User: The target is uncharacterized protein C338.12 from Schizosaccharomyces pombe.

Target sequence: MSQKSYIVQLKDSVDPASMDKIKSDLEASGAKIGHTYDTVFKGFSVSLPENAVDALSAHPEIQHFEPDQEMHTMKKD

Starting antibody Fv, with heavy (HC) and light (LC) chains each numbered sequentially: VH: QVQLVQSGAEVKKPGASVKVSCKAFGYNFTFAFMHWVRQAPGQGLEWVGWILALFDLTRYAQKFQGRVTMTRDTSISTAYMELSRLRSDDTAVYYCARSPKPRHPFGPSWGQGTMVTVSS VL: DIQMTQSPSSVSASVGDRVTIACQASQYIGNYLNWYQQRPGKAPQLLIYAASNLQSGVPSRFSGSGSGTDFTLTINSLQPEDFATYYCQQSNSEPTTFGGGTKLEIK

The predicted pose of the binder on its target:
Amino acid sequence: MSQKSYIVQLKDSVDPASMDKIKSDLEASGAKIGHTYDTVFKGFSVSLPENAVDALSAHPEIQHFEPDQEMHTMKKD
Amino acid sequence: QVQLVQSGAEVKKPGASVKVSCKAFGYNFTFAFMHWVRQAPGQGLEWVGWILALFDLTRYAQKFQGRVTMTRDTSISTAYMELSRLRSDDTAVYYCARSPKPRHPFGPSWGQGTMVTVSS
Amino acid sequence: DIQMTQSPSSVSASVGDRVTIACQASQYIGNYLNWYQQRPGKAPQLLIYAASNLQSGVPSRFSGSGSGTDFTLTINSLQPEDFATYYCQQSNSEPTTFGGGTKLEIK
């Protein structure tokens, strides 16, 4: 069961309690919260299984998410 | 294999409530949507709503808003649908079905269905 | 809400026949159209998703076509196990809605 890192962007209007609740729910599921962002956007990084990421789209405070840039070598198949 | 096992048939009087369970096997229950769909005898399929266990997040069809409550217990991978203030036109088979994401079809397998009969 | 109109409501056919079932949405749904088979006394089972993609394990005699508002399920060379009720479903918008069903009966 592989974990992959994602950047999660929340609505600018999100309050700190709602952000904490989202993080807490994710941690309870076994996800690992990384950095919290509040400079350009409100959000956080999270590590979770690939089969879990689509559930993020259901949360009304989550505006966008994308894979965190993985360290890929430039080697090709 | 994905498998959904529902609680047994219920007979209720008008005005009562019913709570149907759906136990999930073979996938990560927390990250998938559980939908509820009903089918009145001889009729088609009608969506009731969904629950996402991850956020304890629910969405209900408007006609059921205020009468339906969906809950879950993640420790036993079980979703519940409770319908209150029952009336005779709530008589139906109630199915649970899994979906991995929004706008996705249900299944591939559904629960076996739970017959709820509402009669005086 | 998006109304799904399914036709015919019933069809009588013989083993080996080709059957076509139509489904029409009241508004544009792109390819967010799914088909289910329901045998008597059983839960529905997914056949086709995203208008034309065959679900794993479904025989190739089933096919789906269409986009936008008009969709078709085709069953080539009917087998005895194909006699069931078929439903289309739009998954584009909430509430997700189903067609009224097509009962396929053996002649």

Expert: All the structures and binding effects discussed here are predicted by computation, and none is measured.

User: In the first round, is HC L52M/L54G a neutral change as far as binding goes?

Expert: No, it's predicted to be very detrimental. In the starting design, our baseline, HC L52 rests on target A55 and HC L54 on target L26. The variant has no reliable pose. Glycine removes a hydrophobic side chain and methionine adds flexibility, so either could contribute.

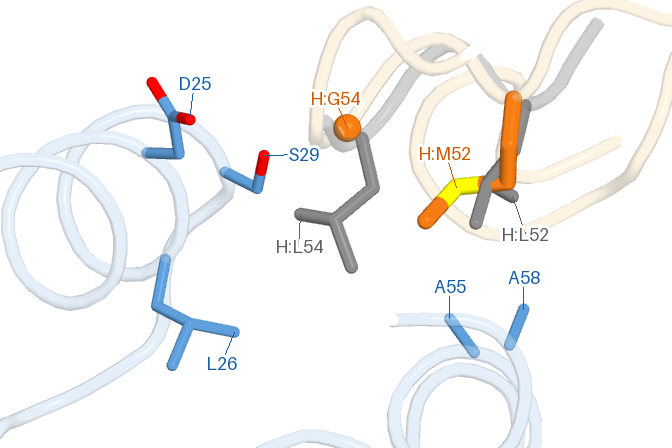
HC L52M/L54G near target L26 and A55, with old side chains gray, new ones orange and target residues blue. Dashes in these pictures mark polar contacts in a single prediction; the text follows the consensus of the predictions, so the two can differ.

User: How would you characterise the impact of HC F31Q/L54V on the bound state?

Expert: The modelled bound state is greatly destabilised. HC F31 normally covers target S29, P49 and A52. Polar glutamine may suit that patch poorly, and the shorter valine may miss target L26, but the new placement is too uncertain to tell.

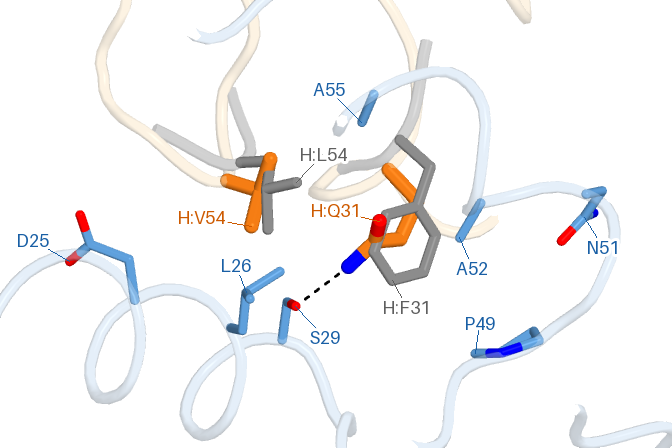
HC F31Q/L54V with target L26, S29, P49 and A52.

User: Would you expect HC F55R/K101N to destabilise the complex?

Expert: Yes, it's likely destabilised severely, and no dependable arrangement emerges. HC F55 sits among target I22, D25, L26, L56 and H59, while HC K101 lies against target D54. Arginine probably fits badly into the phenylalanine's largely hydrophobic site.

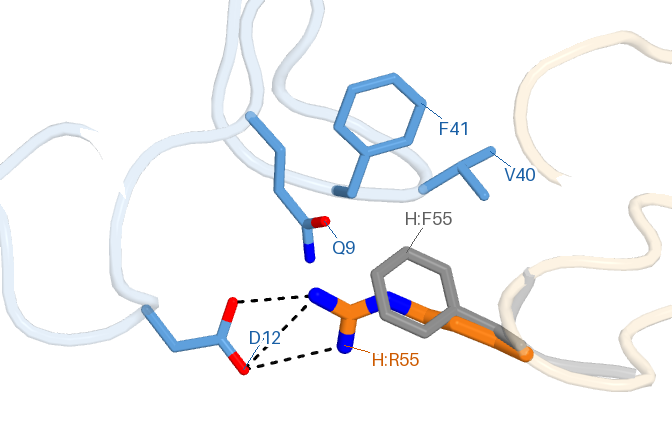
HC F55R, with the old binder overlaid on the new pose, beside target Q9, D12, V40 and F41.

User: If HC F55Q/P100H were adopted, would it be worth keeping?

Expert: No, predicted binding declines sharply. The aromatic ring at HC 55 goes, along with a CDR-H3 proline that only grazes target D54 but may shape its loop. The replacements' contacts can't be assigned.

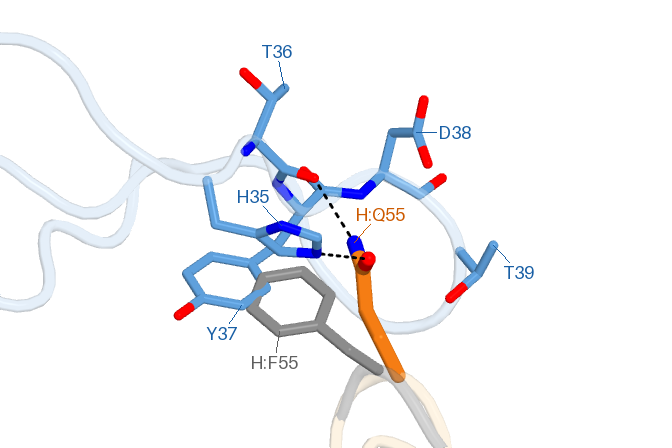
HC F55Q, with the old binder overlaid on the new pose, beside target H35, Y37 and D38.

User: Is HC F55E/K101H neutral for binding?

Expert: No, it's computed to be highly detrimental, leaving the binding mode unresolved. In the original arrangement, glutamate would bring a negative charge near target D25 and its nonpolar neighbours, while histidine would remove most of the positive charge beside target D54.

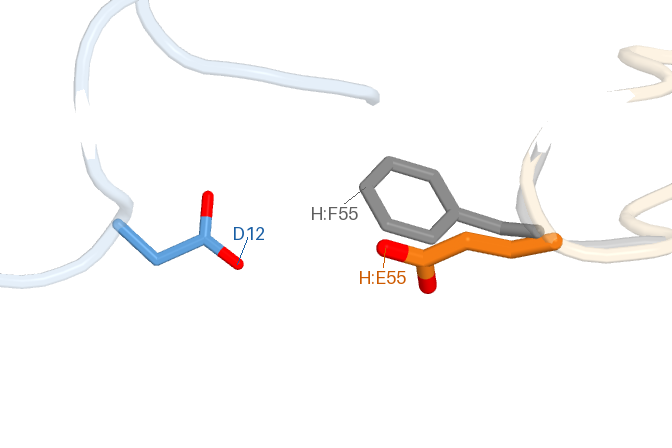
HC F55E, with the old binder overlaid on the new pose, beside target D12.

User: What does HC F55Q/L57A do to the bound state?

Expert: It's predicted to destabilise it greatly. Besides losing the ring, CDR-H2 gives up HC L57, which leans on target A58 and P60. No trustworthy pose remains, plausibly because so much hydrophobic surface is gone.

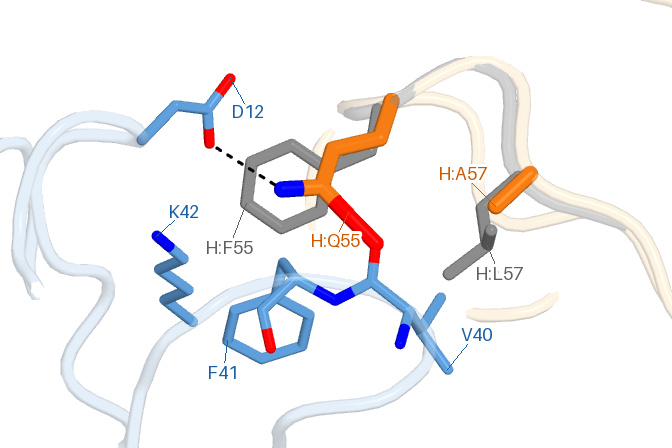
HC F55Q/L57A, with the old binder overlaid on the new pose, beside target D12, V40, F41 and K42.

User: Would you expect HC L52M/L54F to destabilise the complex?

Expert: Yes, likely by a lot, with no clear docking position. Phenylalanine at HC 54 fares badly just as glycine does, so the surface at target L26 may prefer leucine's size. However, both variants carry HC L52M, which could itself be responsible.

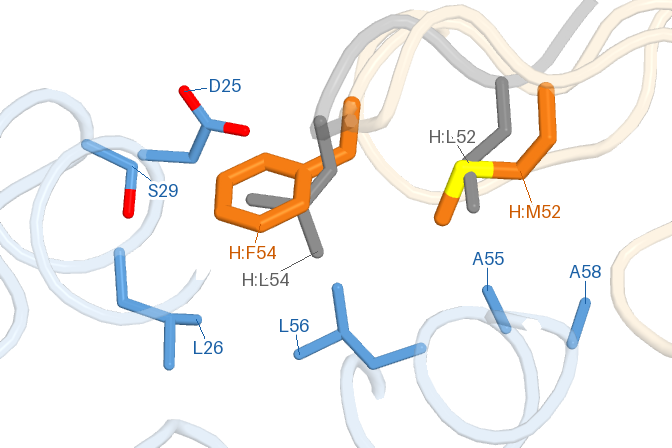
HC L52M/L54F with target L26, A55 and L56.

User: Would HC F55L/K101R be worth keeping?

Expert: No, modelled binding falls steeply and the pose becomes uncertain. These mutations preserve hydrophobicity and positive charge respectively, which suggests that shape matters at one or both positions.

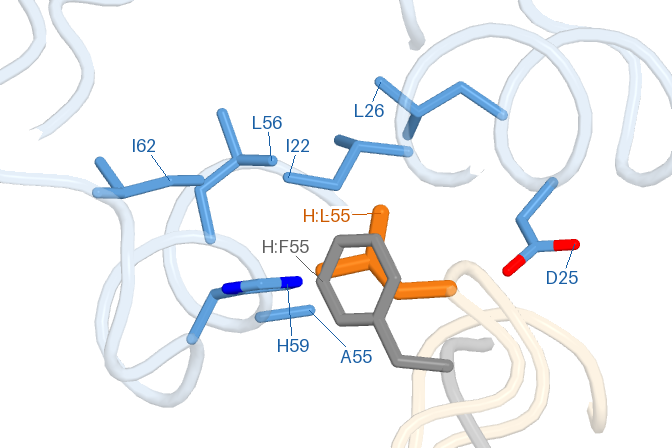
HC F55L among target I22, L26, L56 and H59.

User: Is HC W50I/K101H a neutral change?

Expert: No, it's predicted to be strongly detrimental. HC W50 only brushes target A58, though its bulk may support CDR-H2. Losing the lysine beside target D54 could also matter, and there is no credible new pose to inspect.

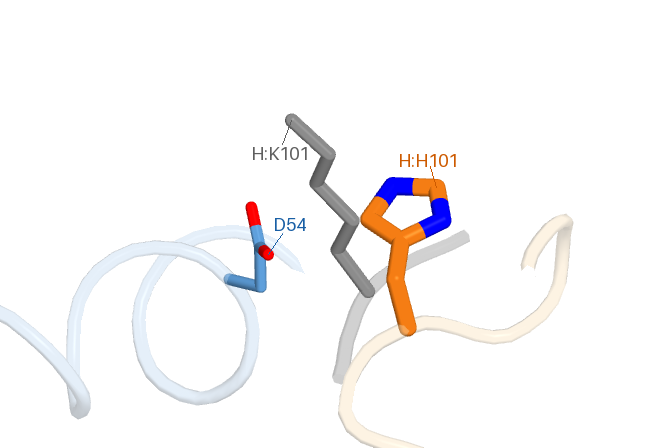
HC K101H beside target D54.

User: How does HC M34I with LC T96V affect the bound state?

Expert: Its computed stability is essentially unaltered. Neither position holds a steady target contact before or after. Elsewhere, HC N28 gains a hydrogen bond to target N51 and HC L57 meets target H59, while HC F31 leaves target P49. The starting design remains the baseline.

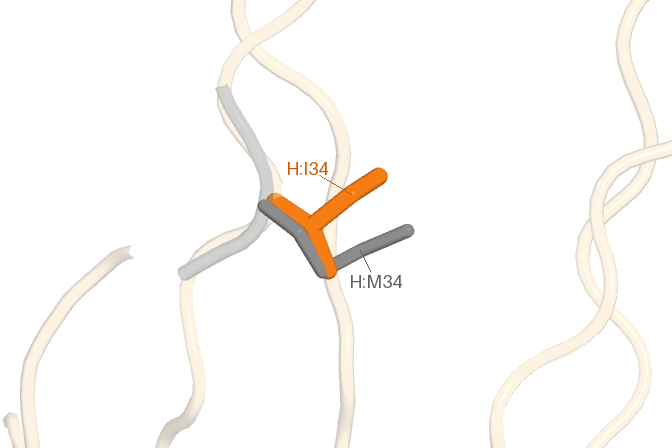
HC M34I, with no target residue close enough to draw.

User: Would you expect HC K101E/P102R to destabilise the complex?

Expert: No, stability likely stays about the same, and the pair isn't kept. Where HC P102 skims target D54 and S57, arginine forms a salt bridge and a backbone hydrogen bond with D54, hydrogen-bonds to S57 and rests on target A58. But HC E101 stays against that same aspartate, so charge repulsion may cancel the benefit.

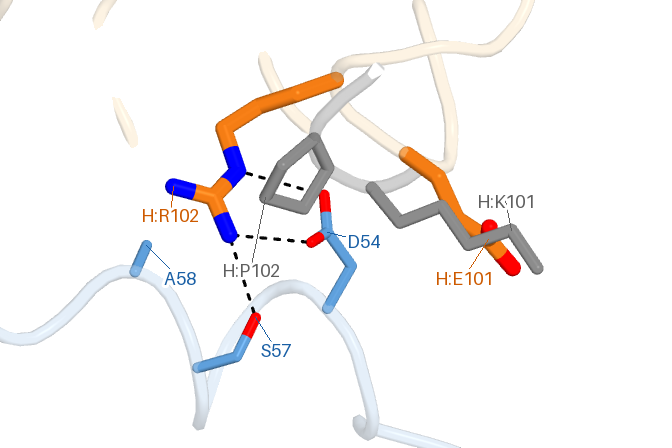
HC K101E/P102R with target D54, S57 and A58.

User: If HC F31Y/L57I were adopted, would it be worth keeping?

Expert: Yes, predicted binding improves, and this becomes the baseline. HC Y31 keeps the ring's packing on target S29, P49 and A52 and adds hydrogen bonds to the serine's side chain and backbone, as its hydroxyl allows. HC 57 trades target A58 and P60 for H59. Either mutation could supply the gain.

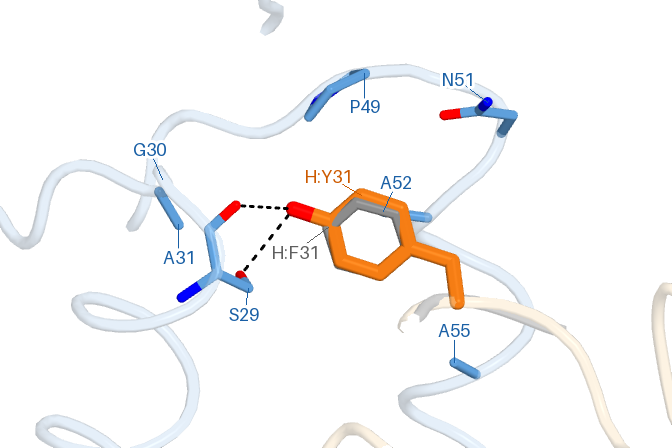
HC F31Y with target S29, P49 and A52.

User: Is HC P100T/P102I neutral as far as binding goes?

Expert: No, it's detrimental in the prediction. HC T100 still only grazes target D54, HC I102 reaches target A58, and HC K101 gains a salt bridge to target D54. However, HC F33 loses target A55 and HC F55 loses target I22. Replacing both prolines may shift the loop at the expense of neighbouring packing.

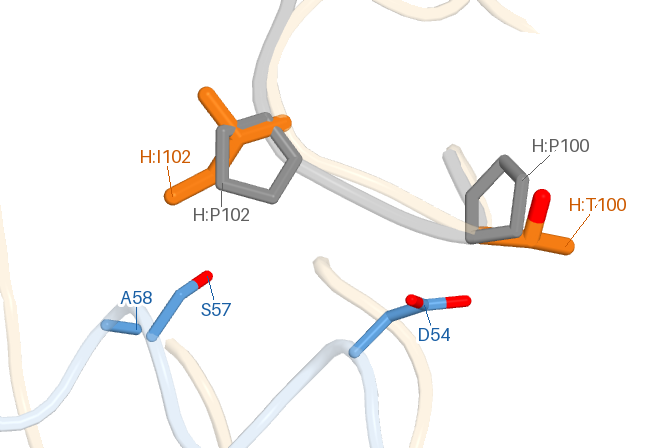
HC P100T/P102I with target D54, S57 and A58.

User: How would you characterise the impact of HC T30F/P100L?

Expert: The modelled bound state is stabilised, and both mutations join the baseline. HC T30 hardly reaches target S29, whereas phenylalanine lies across target A28 and S29 at the end of a helix. HC L100 stays marginal to the interface, but HC L54 picks up target A55 and HC K101 forms a salt bridge with target D54. The new ring, an adjusted CDR-H3 or both may be helping.

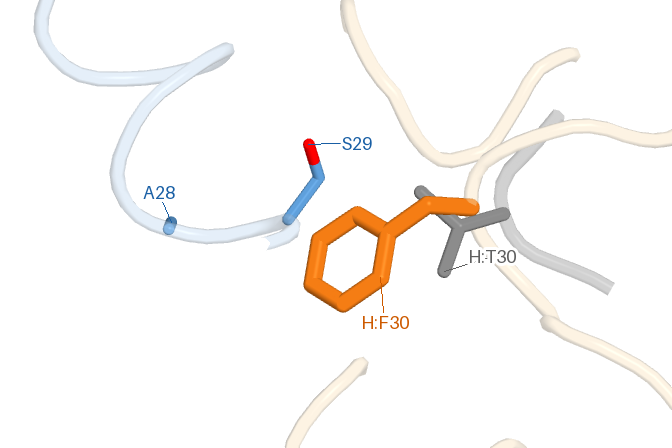
HC T30F beside target A28 and S29.

User: Would you expect HC Y31F with LC T96Y to destabilise the complex?

Expert: No, stability likely holds about level, and the baseline stands. HC 31 loses its hydrogen bonds to target S29 but keeps its packing and adds target L48. HC N28 bonds to the serine's backbone, perhaps compensating. LC 96 makes no lasting target contact either way.

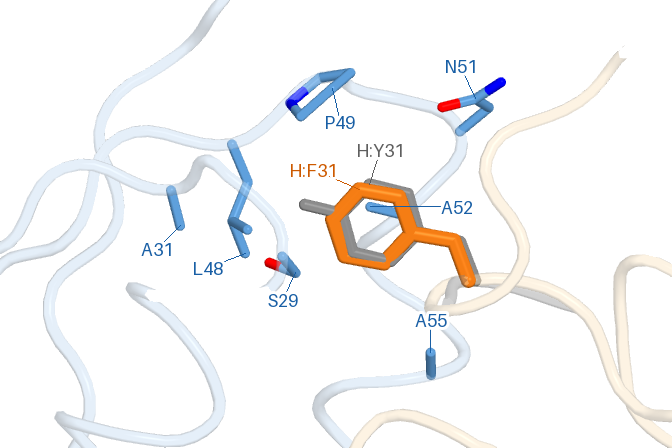
HC Y31F with target S29, L48, P49 and A52.

User: Would HC Y31F/I57L be worth adopting?

Expert: Not especially; predicted binding barely changes, so the baseline stays. HC F31 exchanges the hydrogen bonds for packing on target L48 and A55, and HC L57 returns from target H59 to A58 and P60. HC K101 also comes near the like-charged target K76. This reverses a previously helpful pair at no clear cost, which the contacts don't fully explain.

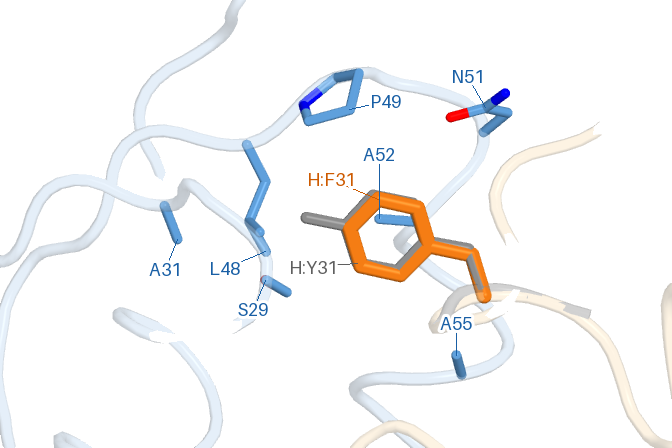
HC Y31F with target S29, L48, A52 and A55.

User: Is HC P102R with LC T96Y a neutral change?

Expert: No, it's predicted to be beneficial, and both are carried forward. The proline has no steady contact in this baseline. Arginine makes a salt bridge and a backbone hydrogen bond with target D54, hydrogen-bonds to target S57 and touches target A58. HC K101 gives up its own salt bridge, and HC N28 bonds to the backbone of target S29.

LC Y96 still doesn't engage the target, so arginine is the likelier contributor, although it isn't tested alone. Its earlier neutral showing comes with glutamate at HC 101, which fits the idea of offsetting charges.

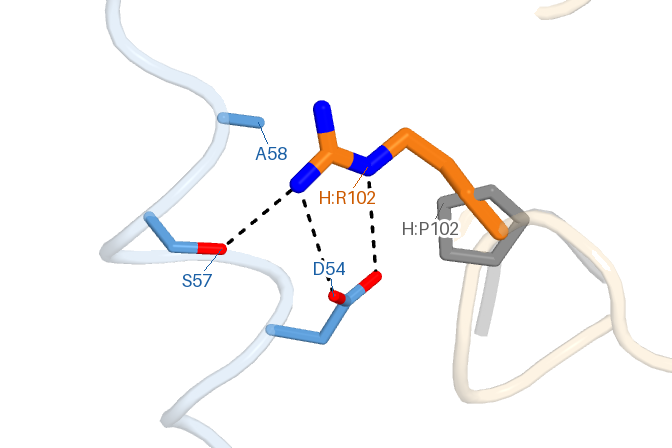
HC P102R with target D54, S57 and A58.

User: What is the impact of HC Y31F/R102I on the bound state?

Expert: The computed bound state is destabilised, so neither is kept. HC I102 retains the backbone hydrogen bond to target D54 but loses the salt bridge and the contacts with target S57 and A58. HC F31 loses its hydrogen bonds to target S29. Since HC Y31F is tolerated in other rounds, removing the arginine is the more probable cause.

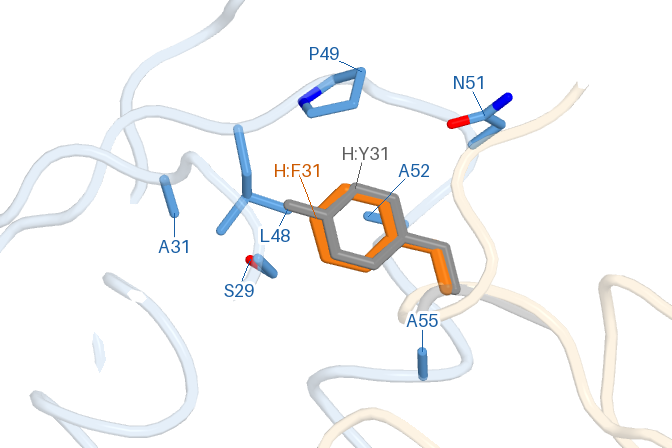
HC Y31F with target S29, P49 and A52.

User: Which design ranks best overall?

Expert: The one carrying HC T30F/F31Y/L57I/P100L/P102R and LC T96Y. It is predicted to bind far better than the start, with a confidently modelled interface.

Its sequence: VH: QVQLVQSGAEVKKPGASVKVSCKAFGYNFFYAFMHWVRQAPGQGLEWVGWILALFDITRYAQKFQGRVTMTRDTSISTAYMELSRLRSDDTAVYYCARSLKRRHPFGPSWGQGTMVTVSS VL: DIQMTQSPSSVSASVGDRVTIACQASQYIGNYLNWYQQRPGKAPQLLIYAASNLQSGVPSRFSGSGSGTDFTLTINSLQPEDFATYYCQQSNSEPYTFGGGTKLEIK

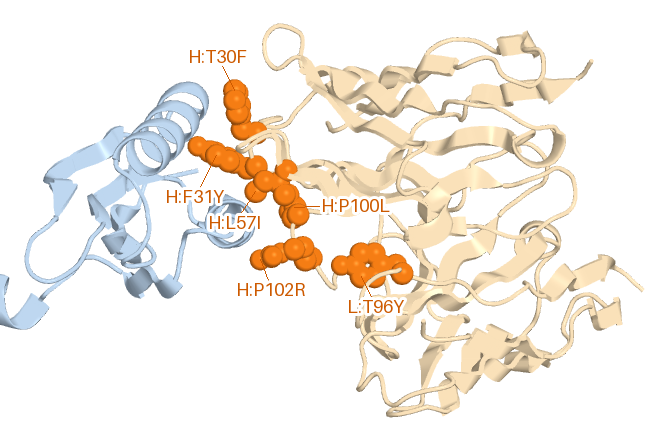
The whole final complex, with the target pale blue, the binder pale orange and side chains that differ from the start as orange spheres.

User: What does this target want from a binder?

Expert: The predictions favor a hydrophobic heavy-chain surface laid against the target's helices. HC F55 sits among target I22, D25, L26, L56 and H59, HC L52 and L54 together cover target A55 and L26, and HC F33 meets target D54, A55 and A58.

Around that core, they favor aromatic rings at HC 30 and 31, spanning target A28, S29, P49 and A52. Tyrosine at HC 31 adds hydrogen bonds, though phenylalanine does comparably in later variants, and HC 57 accepts leucine or isoleucine. Near target D54 and S57, they favor a long, positive hydrogen-bond donor, arginine at HC 102, with lysine retained at HC 101.

They argue against polar, charged or smaller replacements for HC F55, changes to the leucines at HC 52 and 54, isoleucine at HC 102 and probably negative charge beside target D54. Because every round pairs two mutations, these preferences for single positions remain inferences.